Researcher: The target is a metallophosphoesterase from Sulfurihydrogenibium.
Target: MRIVFISDLHSNIYAVEALKKDLKKRSVDKIICLGDIVGYGANPVEVVEWVKENCDLSLRGNHDTLVSNAEPIDMHNPYTLKAAFYNSEVLEDKHKEFLRSLEKDYEDDEMVLTHDEPCIPGSMI
The starting antibody Fv has a heavy chain (HC) and a light chain (LC), each numbered sequentially.
Starting design, HC then LC: VH: EVQLVESGGGLVQPGKSLKLSCEASGFDLKDFSMHWVRQAPGRGLESVAYINSDGSTTKYADAVKGRFTVSRDNAKNLLFLQMNILKSEDTAMYYCARVELVKNYWGQGTMVTVSS VL: DIQMTQSPSSLPASLGDRVTINCQASQDTHGGINWYQQKPGKAPKLLIYYADRLADGVPSRFSGSGSGRDSSFTISSLESEDIGSYYCQQNYGYLLTFGPGTKLEIK

A model of the two together, with the target as the first chain:
């Protein structure tokens, strides 16, 4: 079984297009998204819809949490705030409901997955 | 249709307790952070309490810290504000609110009067 | 903690006037300022979010602007239904922080 892990798409349709090209070269059984589906890019609708249709499991990251109103705004990063407002304006309720439905972590017999990525500044203590 | 309805207000003596309720309908309360906001007669709006979606994080205004407790029963779609050791300065209309980045929803409020 | 101030505290105006209300935060809000209208006996209503964005169903005569610590709210042509109190509110932190309010009255 071959599992591809993706993360931090950040509303970036070009990242999705690059990923699609790479996936055509591979035999992949599952795609798992570790969060931050929405973010700094300009295309939150297209990215959310692609993730919903193509990922077997998705976690909710910090940007996804802000946009879906599951937790409060972290005001330590003004770029995160600006992006969250843009995403909230552009996304429909169904997209926000999808993001809200995602868990922050996942555990089974084989793996433990979390949405707190060390490389994402807003997710650090 | 999203609706929030506060209840439990009334006239109460200083030093006594009162528990407010907010019933949510048209959405699942478990998915949202919630706020209590109050307004004394003829005065401005003052945030009282915050509670996140699963209740693991609560925050309070300094004026009520140690006296008020916000809680939720997500299975029943209810939000609560337990108000202890009430003072005359707690006299206000109390609103529950769901506040999002680009839209929000408020109840009609419930009036609490603290007077001897 | 961010403190908010508003000016003026009371604003008498005539129908058709251009009305401006100012708000200042104690620190930079990065555009995280909202504006609310509260009509007598009613709950507050969100008019403007993120300094200058109109909330759903809000007439285009309402507008906002702001940068850094300073923001303003404008009604381009006052209508009788605009009577009420107006509050700025900032988005930082868990608790909502409101300005003290501006009472708008028709002369």
């Amino acid at each position: 079984m071959r599992i591809v892990f993706i993360s931090d798409l950040h509303s970036n349709i070009y990242a999705v297009e690059a990923l699609k090209k790479d996936l055509k070269k591979r035999s992949v059984d599952k795609i798992i998204c570790l969060g931050d589906i929405v973010g700094y890019g300009a295309n939150p609708v297209e990215v959310v819809e692609w993730v919903k249709e193509n990922c077997d499991l998705s976690l909710r990251g910090n940007h996804d949490t802000l946009v879906s109103n599951a937790e409060p705004i972290d005001m330590h990063n003004p770029y995160t705030l600006k992006a969250a407002f843009y995403n909230s304006e552009v996304l429909e309720d169904k997209h926000k409901e999808f993001l809200r439905s995602l868990e922050k972590d996942y555990e089974d017999d084989e793996m433990v997955l979390t949405h707190d990525e060390p490389c994402i500044p807003g997710s650090m203590i | 249709e999203v609706q929030l309805v506060e209840s439990g207000g009334g006239l109460v003596q200083p030093g006594k307790s009162l528990k407010l309720s907010c019933e949510a309908s048209g959405f699942d309360l478990k998915d949202f952070s919630m706020h209590w906001v109050r307004q004394a007669p003829g005065r401005g709006l003052e945030s009282v309490a915050y509670i996140n979606s699963d209740g693991s994080t609560t925050k309070y205004a300094d004026a009520v810290k140690g006296r008020f407790t916000v809680s939720r029963d997500n299975a029943k779609n209810l939000l609560f504000l337990q108000m202890n050791i009430l003072k005359s300065e707690d006299t206000a209309m109390y609103y529950c609110a769901r506040v999002e980045l680009v839209k929000n929803y408020w109840g009609q409020g419930t009036m609490v009067t603290v007077s001897s | 903690d961010i403190q908010m101030t508003q000016s003026p505290s009371s604003l008498p105006a005539s129908l058709g006037d251009r009305v401006t209300i100012n708000c200042q935060a104690s620190q930079d809000t990065h555009g995280g300022i909202n504006w609310y209208q509260q009509k007598p006996g009613k709950a507050p209503k969100l008019l403007i979010y993120y300094a200058d964005r109109l909330a759903d169903g809000v007439p285009s005569r309402f507008s906002g602007s702001g940068s850094g610590r300073d923001s303003s709210f404008t009604i381009s042509s006052l209508e009788s239904e605009d009577i009420g109190s107006y509050y700025c509110q900032q988005n930082y932190g868990y608790l909502l922080t409101f300005g003290p309010g501006t009472k708008l009255e028709i002369k």
All structures and effects discussed here are what a structure prediction model expects, not measurements, and real binding may differ.

Researcher: The first variant is HC Ser33Val / LC Tyr94Phe. What do those positions do, and how does it fare?

Modeller: HC Ser33, in CDR-H1, has only slight contact with target residues Asn69 to Pro72. LC Tyr94, in CDR-L3, lies against target Pro72. Predicted affinity stays about level, so the starting design remains the working design. Val33 now rests on target Ala70 and Glu71, while Phe94 keeps the proline contact. That contact probably needs the ring more than the hydroxyl.

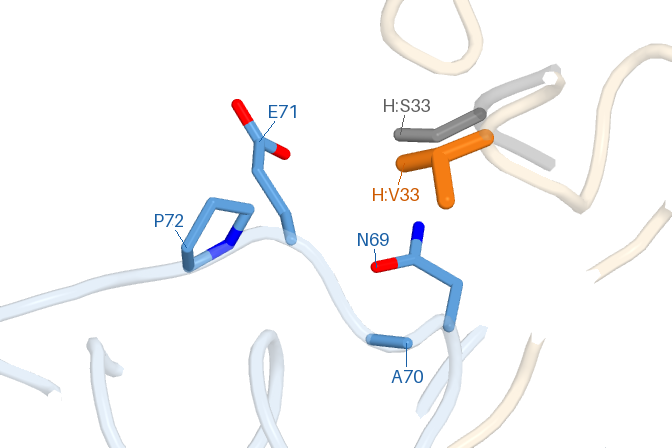
HC Ser33Val beside target residues Asn69, Ala70, Glu71 and Pro72, with the old side chain gray, the new one orange and the target blue. Here and below, any dashes link polar atoms that lie close in one sampled model; the text goes by what most predictions agree on, which may be fewer bonds.

Researcher: Next, HC Ser33Ala / LC His30Arg?

Modeller: Ser33 is the same lightly engaged residue, and LC His30, in CDR-L1, sits against target Pro78. The variant ranks about the same, and the working design is unchanged. Ala33 touches Pro72 and Arg30 stays on Pro78. Both positions look tolerant, perhaps because neither side chain makes a polar contact that could be lost.

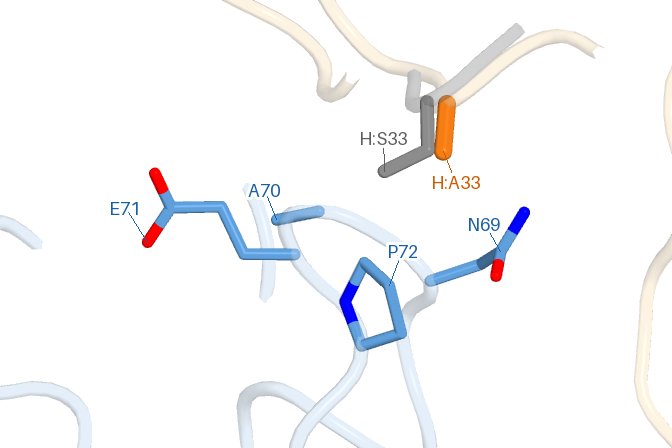
HC Ser33Ala beside target residues Asn69, Ala70, Glu71 and Pro72.

Researcher: Now LC Gly32Leu / Asp52Thr?

Modeller: LC Gly32, in CDR-L1, just reaches target Leu81, and LC Asp52, in CDR-L2, has no steady target contact. This variant outperforms its parent in silico and becomes the working design. Leu32 covers target Ile73, Leu81 and Phe85, whereas Thr52 still touches nothing steadily. The likely reason is that a greasy side chain now fills a greasy patch that glycine left open, though the two changes are not tested apart.

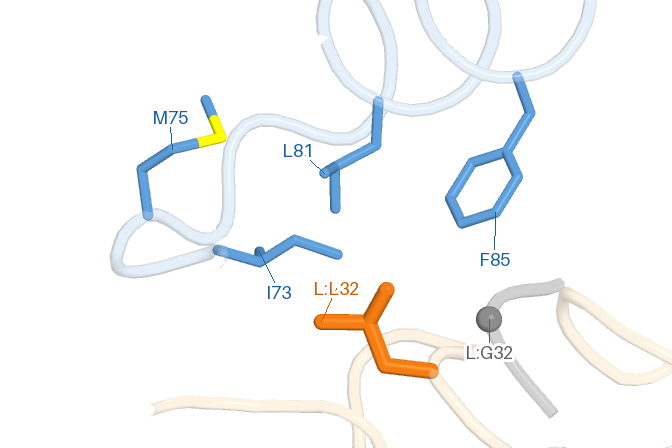
LC Gly32Leu beside target residues Ile73, Met75, Leu81 and Phe85.

Researcher: On that design, HC Glu100Val / LC Tyr49Met?

Modeller: HC Glu100, in CDR-H3, sits near target Asp93, a like charge. LC Tyr49, a framework residue, lies on target Phe85 and Glu89 and hydrogen-bonds to Glu89. The variant is predicted to bind far worse, and it is dropped. Val100 rests on Asn69, Met49 keeps only Phe85, and the whole pose shifts. Methionine's side chain cannot replace the hydrogen bond to Glu89, which may be part of the loss.

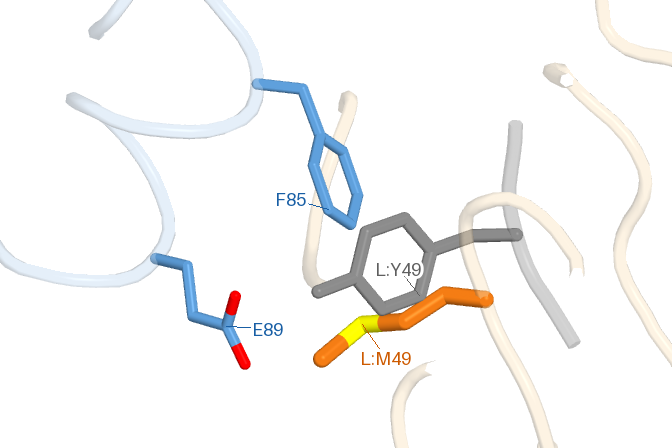
LC Tyr49Met beside target residues Phe85 and Glu89.

Researcher: What about HC Asp31Tyr / Phe32Tyr?

Modeller: Both are in CDR-H1. Asp31 lies close to target Glu97, a like charge, and its backbone hydrogen-bonds to target Arg100. Phe32 rests on Arg100. Together the changes are superior by the score, and the variant becomes the working design. Both tyrosines now lie against Glu97, Tyr32 also hydrogen-bonds to it, and HC Ser53 gains a hydrogen bond to Arg100. Replacing a repelling acid with neutral, polar rings plausibly helps, but the pair's shares cannot be separated.

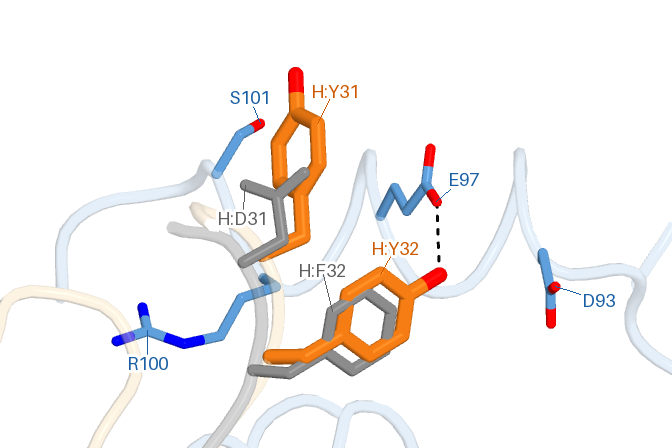
HC Asp31Tyr / Phe32Tyr beside target residues Asp93, Glu97, Arg100 and Ser101.

Researcher: Then HC Tyr32Phe / Ser53Asp?

Modeller: This takes away Tyr32's hydroxyl and replaces Ser53, the CDR-H2 residue now bonded to Arg100. Predicted affinity falls, so the working design stays. Phe32 still lies on Glu97 but without the hydrogen bond. Asp53 finds no steady partner, even though an acid might be expected to suit Arg100. Losing two polar contacts at once is a reasonable explanation.

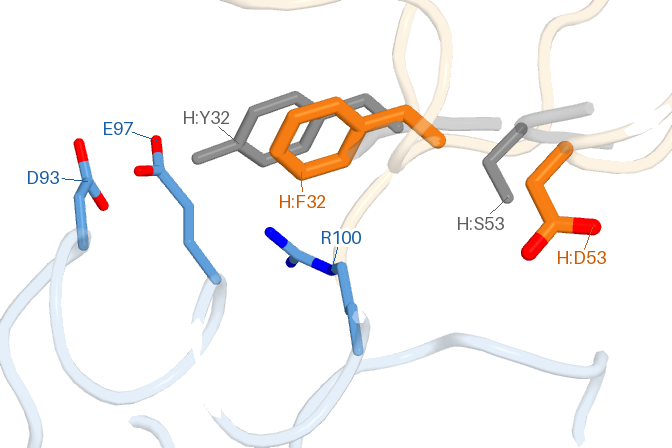
HC Tyr32Phe / Ser53Asp beside target residues Asp93, Glu97 and Arg100.

Researcher: And HC Tyr50Met / Glu100Leu?

Modeller: HC Tyr50, in CDR-H2, grazes target Pro72, and Glu100 is again the acid near Asp93. The variant underperforms in silico by a wide margin and is not kept. Met50 touches nothing steadily, Leu100 only skims Asn69, Asp93 and Arg100, and Ser53 loses its bond to Arg100. Removing an acid from beside another acid might have been expected to help, so the contacts do not really explain the size of this drop.

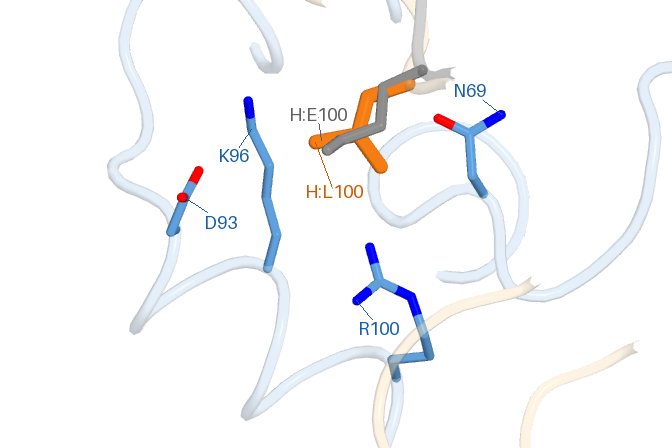
HC Glu100Leu beside target residues Asn69, Asp93, Lys96 and Arg100.

Researcher: Try HC Tyr32Leu / LC Tyr92Phe.

Modeller: Tyr32 holds Glu97. LC Tyr92, in CDR-L3, lies over target Ile73, Asp74 and Met75, and its side chain hydrogen-bonds to the backbone of Asp74. The variant ranks lower, leaving the working design in place. Leu32 moves onto Arg100 and Phe92 onto His76. Neither new side chain can form a hydrogen bond, which may matter here. The salt bridge from HC Arg98 to target Asp93 disappears as well.

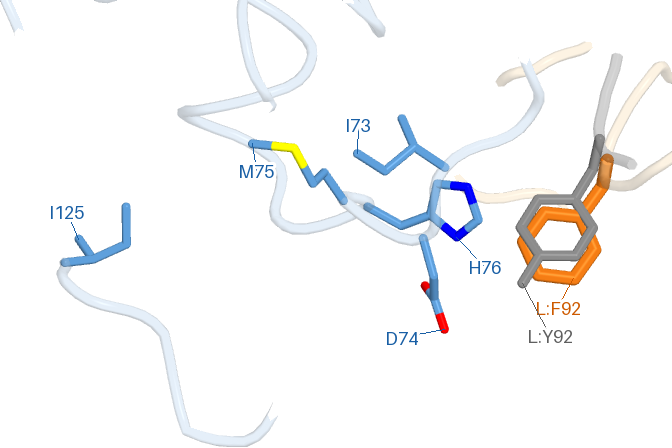
LC Tyr92Phe beside target residues Ile73, Asp74, Met75, His76 and Ile125.

Researcher: What if that loop changes more, with LC Tyr92Ser / Tyr94Glu?

Modeller: Tyr92 has the contacts just described, and Tyr94 lies on Pro72. By the score there is no real difference, and the working design is retained. Ser92 has no steady target contact, Glu94 still reaches Pro72, and the backbone pairing between LC Gly93 and target Ile73 is lost. The contacts do not explain why so much can go at so little predicted cost.

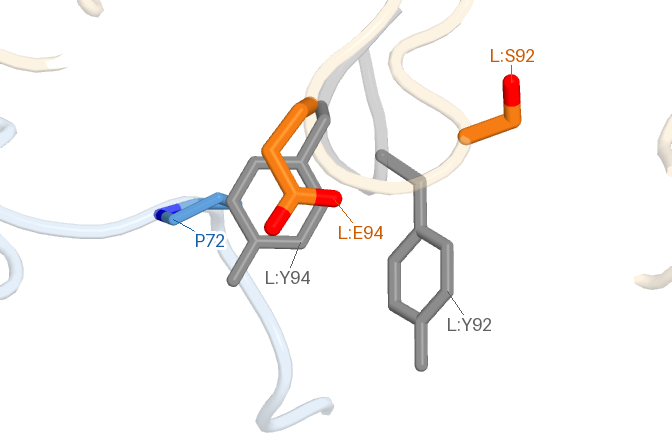
LC Tyr92Ser / Tyr94Glu beside target Pro72, with the old binder laid onto the new pose.

Researcher: LC Tyr49Gln / Arg53Leu?

Modeller: Both old residues serve target Glu89, Tyr49 by a hydrogen bond and Arg53, in CDR-L2, by a salt bridge. The variant is inferior by the score and goes no further. Gln49 and Leu53 both settle on Phe85, and neither keeps hold of Glu89. An acid left without its positive partner is the likeliest cause.

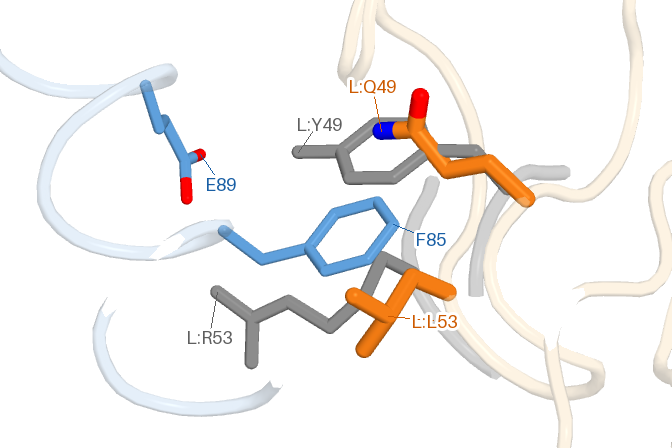
LC Tyr49Gln / Arg53Leu beside target residues Phe85 and Glu89.

Researcher: HC Tyr32Phe again, now with LC Gly93Tyr?

Modeller: Tyr32 bonds to Glu97, and Gly93, in CDR-L3, pairs backbone to backbone with Ile73. Predicted affinity falls sharply, and the working design stands. Phe32 turns to Arg100, Tyr93 hardly meets Ile73, and the backbone pairing is gone. Tyrosine's bulk may not fit where glycine did, but the two changes are not separated.

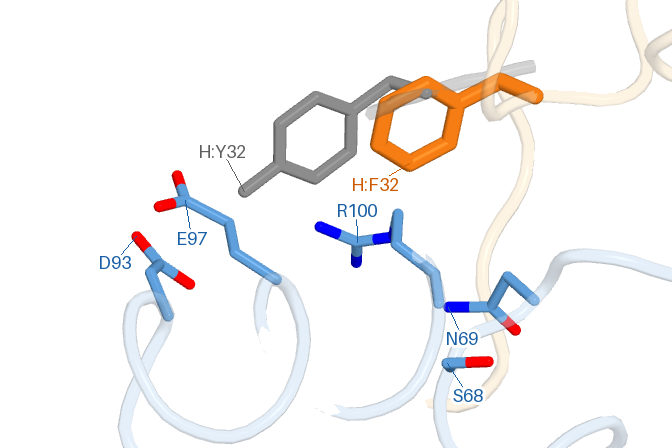
HC Tyr32Phe beside target residues Ser68, Asn69, Asp93, Glu97 and Arg100.

Researcher: HC Glu100Gly / LC Tyr50His?

Modeller: Glu100 neighbours Asp93, while LC Tyr50, in CDR-L2, covers target Leu81 and Phe85. This one is predicted to bind much worse and is set aside. Gly100 only brushes Asn69, and His50 keeps Phe85 but not Leu81. The salt bridge from HC Lys103 to Asp93 also vanishes. A smaller, more polar ring probably covers the greasy patch less well.

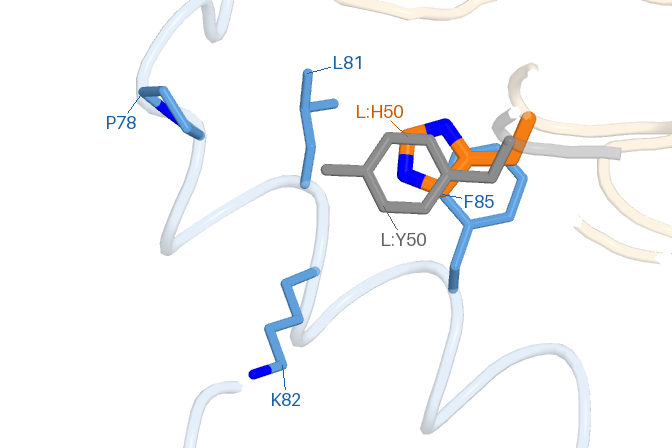
LC Tyr50His beside target residues Pro78, Leu81, Lys82 and Phe85.

Researcher: LC Leu32Phe / Tyr49Ile?

Modeller: Leu32 covers Ile73, Leu81 and Phe85, and Tyr49 holds Phe85 and Glu89. The variant ranks far lower, so nothing carries forward. Phe32 and Ile49 both touch Phe85 alone. Isoleucine's side chain cannot hydrogen-bond to Glu89, a likely contributor.

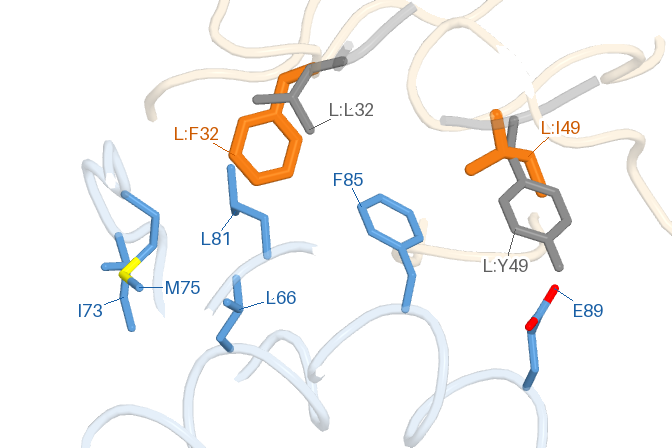
LC Leu32Phe / Tyr49Ile beside target residues Leu66, Ile73, Met75, Leu81, Phe85 and Glu89.

Researcher: LC Leu32Tyr / Tyr49His, at the same two positions?

Modeller: The old contacts are the same. The variant underperforms in silico, and the working design is kept. Tyr32 reaches Ile73, Met75 and Phe85 but not Leu81. His49 keeps both Phe85 and the hydrogen bond to Glu89, so that bond alone does not secure the ranking. Bonds elsewhere, from Ser53, Tyr92 and Gly93, are lost, and the contacts give no single cause.

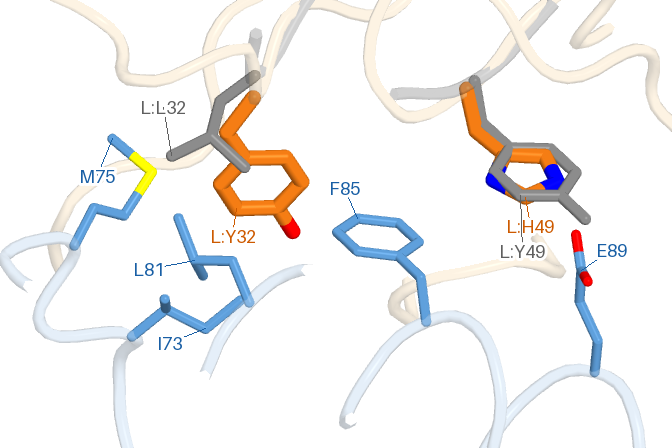
LC Leu32Tyr / Tyr49His beside target residues Ile73, Met75, Leu81, Phe85 and Glu89.

Researcher: And LC Leu32Phe / Tyr50Arg?

Modeller: Leu32 and Tyr50 both lie on the Leu81 and Phe85 patch. Predicted affinity falls a long way, and the variant is rejected. Phe32 keeps all of leucine's contacts, but Arg50 leaves Leu81 and sits beside Lys82. Two positive charges side by side are the probable problem.

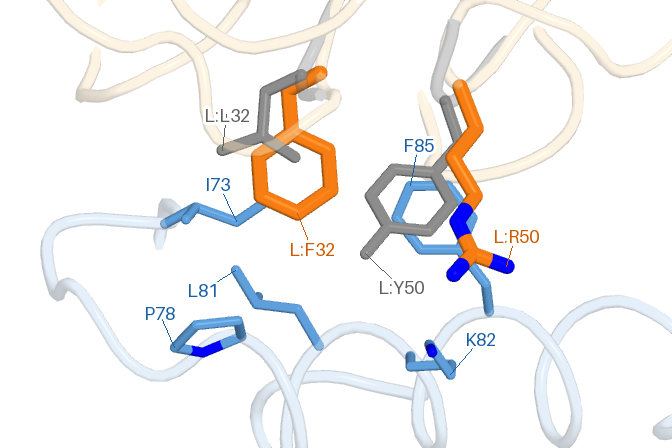
LC Leu32Phe / Tyr50Arg beside target residues Ile73, Pro78, Leu81, Lys82 and Phe85.

Researcher: Which design stands at the end?

Modeller: The best is the working design carrying LC Gly32Leu / Asp52Thr and HC Asp31Tyr / Phe32Tyr. It is predicted to bind far better than the starting design.
Final design, HC then LC: VH: EVQLVESGGGLVQPGKSLKLSCEASGFDLKYYSMHWVRQAPGRGLESVAYINSDGSTTKYADAVKGRFTVSRDNAKNLLFLQMNILKSEDTAMYYCARVELVKNYWGQGTMVTVSS VL: DIQMTQSPSSLPASLGDRVTINCQASQDTHGLINWYQQKPGKAPKLLIYYATRLADGVPSRFSGSGSGRDSSFTISSLESEDIGSYYCQQNYGYLLTFGPGTKLEIK

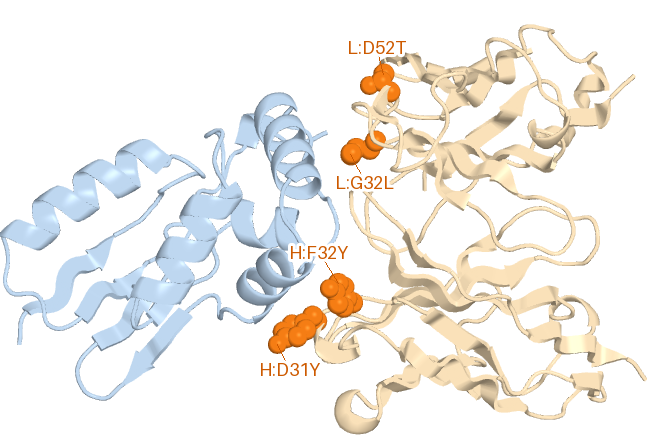
The whole final complex, with the target pale blue, the binder pale orange and the side chains that differ from the start as orange spheres.

Researcher: So what does this target want from a binder?

Modeller: The predictions favor a greasy centre with polar, charge-matched edges. For the centre, HC Leu101 and LC Leu32 and Tyr50 cover target Ile73, Leu81 and Phe85 between them. Leucine is the best residue tried at LC 32; phenylalanine and tyrosine rank lower there, always alongside another change. At LC 50, keep the tyrosine and avoid positive charge near Lys82.

At the edges, target Glu89 favors LC Tyr49 and Arg53, and every replacement tried at 49 ranks lower, though never alone. Target Glu97 favors neutral, polar tyrosines at HC 31 and 32, and HC Ser53 suits Arg100. Target Asp93 is matched by HC Arg98 and Lys103, which are never changed directly. Keep HC Glu100 too: all three uncharged replacements rank far lower, each with a partner change, for reasons the contacts leave unclear. LC Gly93 is best left small.

HC 33 and LC 30 and 94 appear tolerant. LC 92 is uncertain, since serine costs nothing there while phenylalanine appears only in a weaker pair.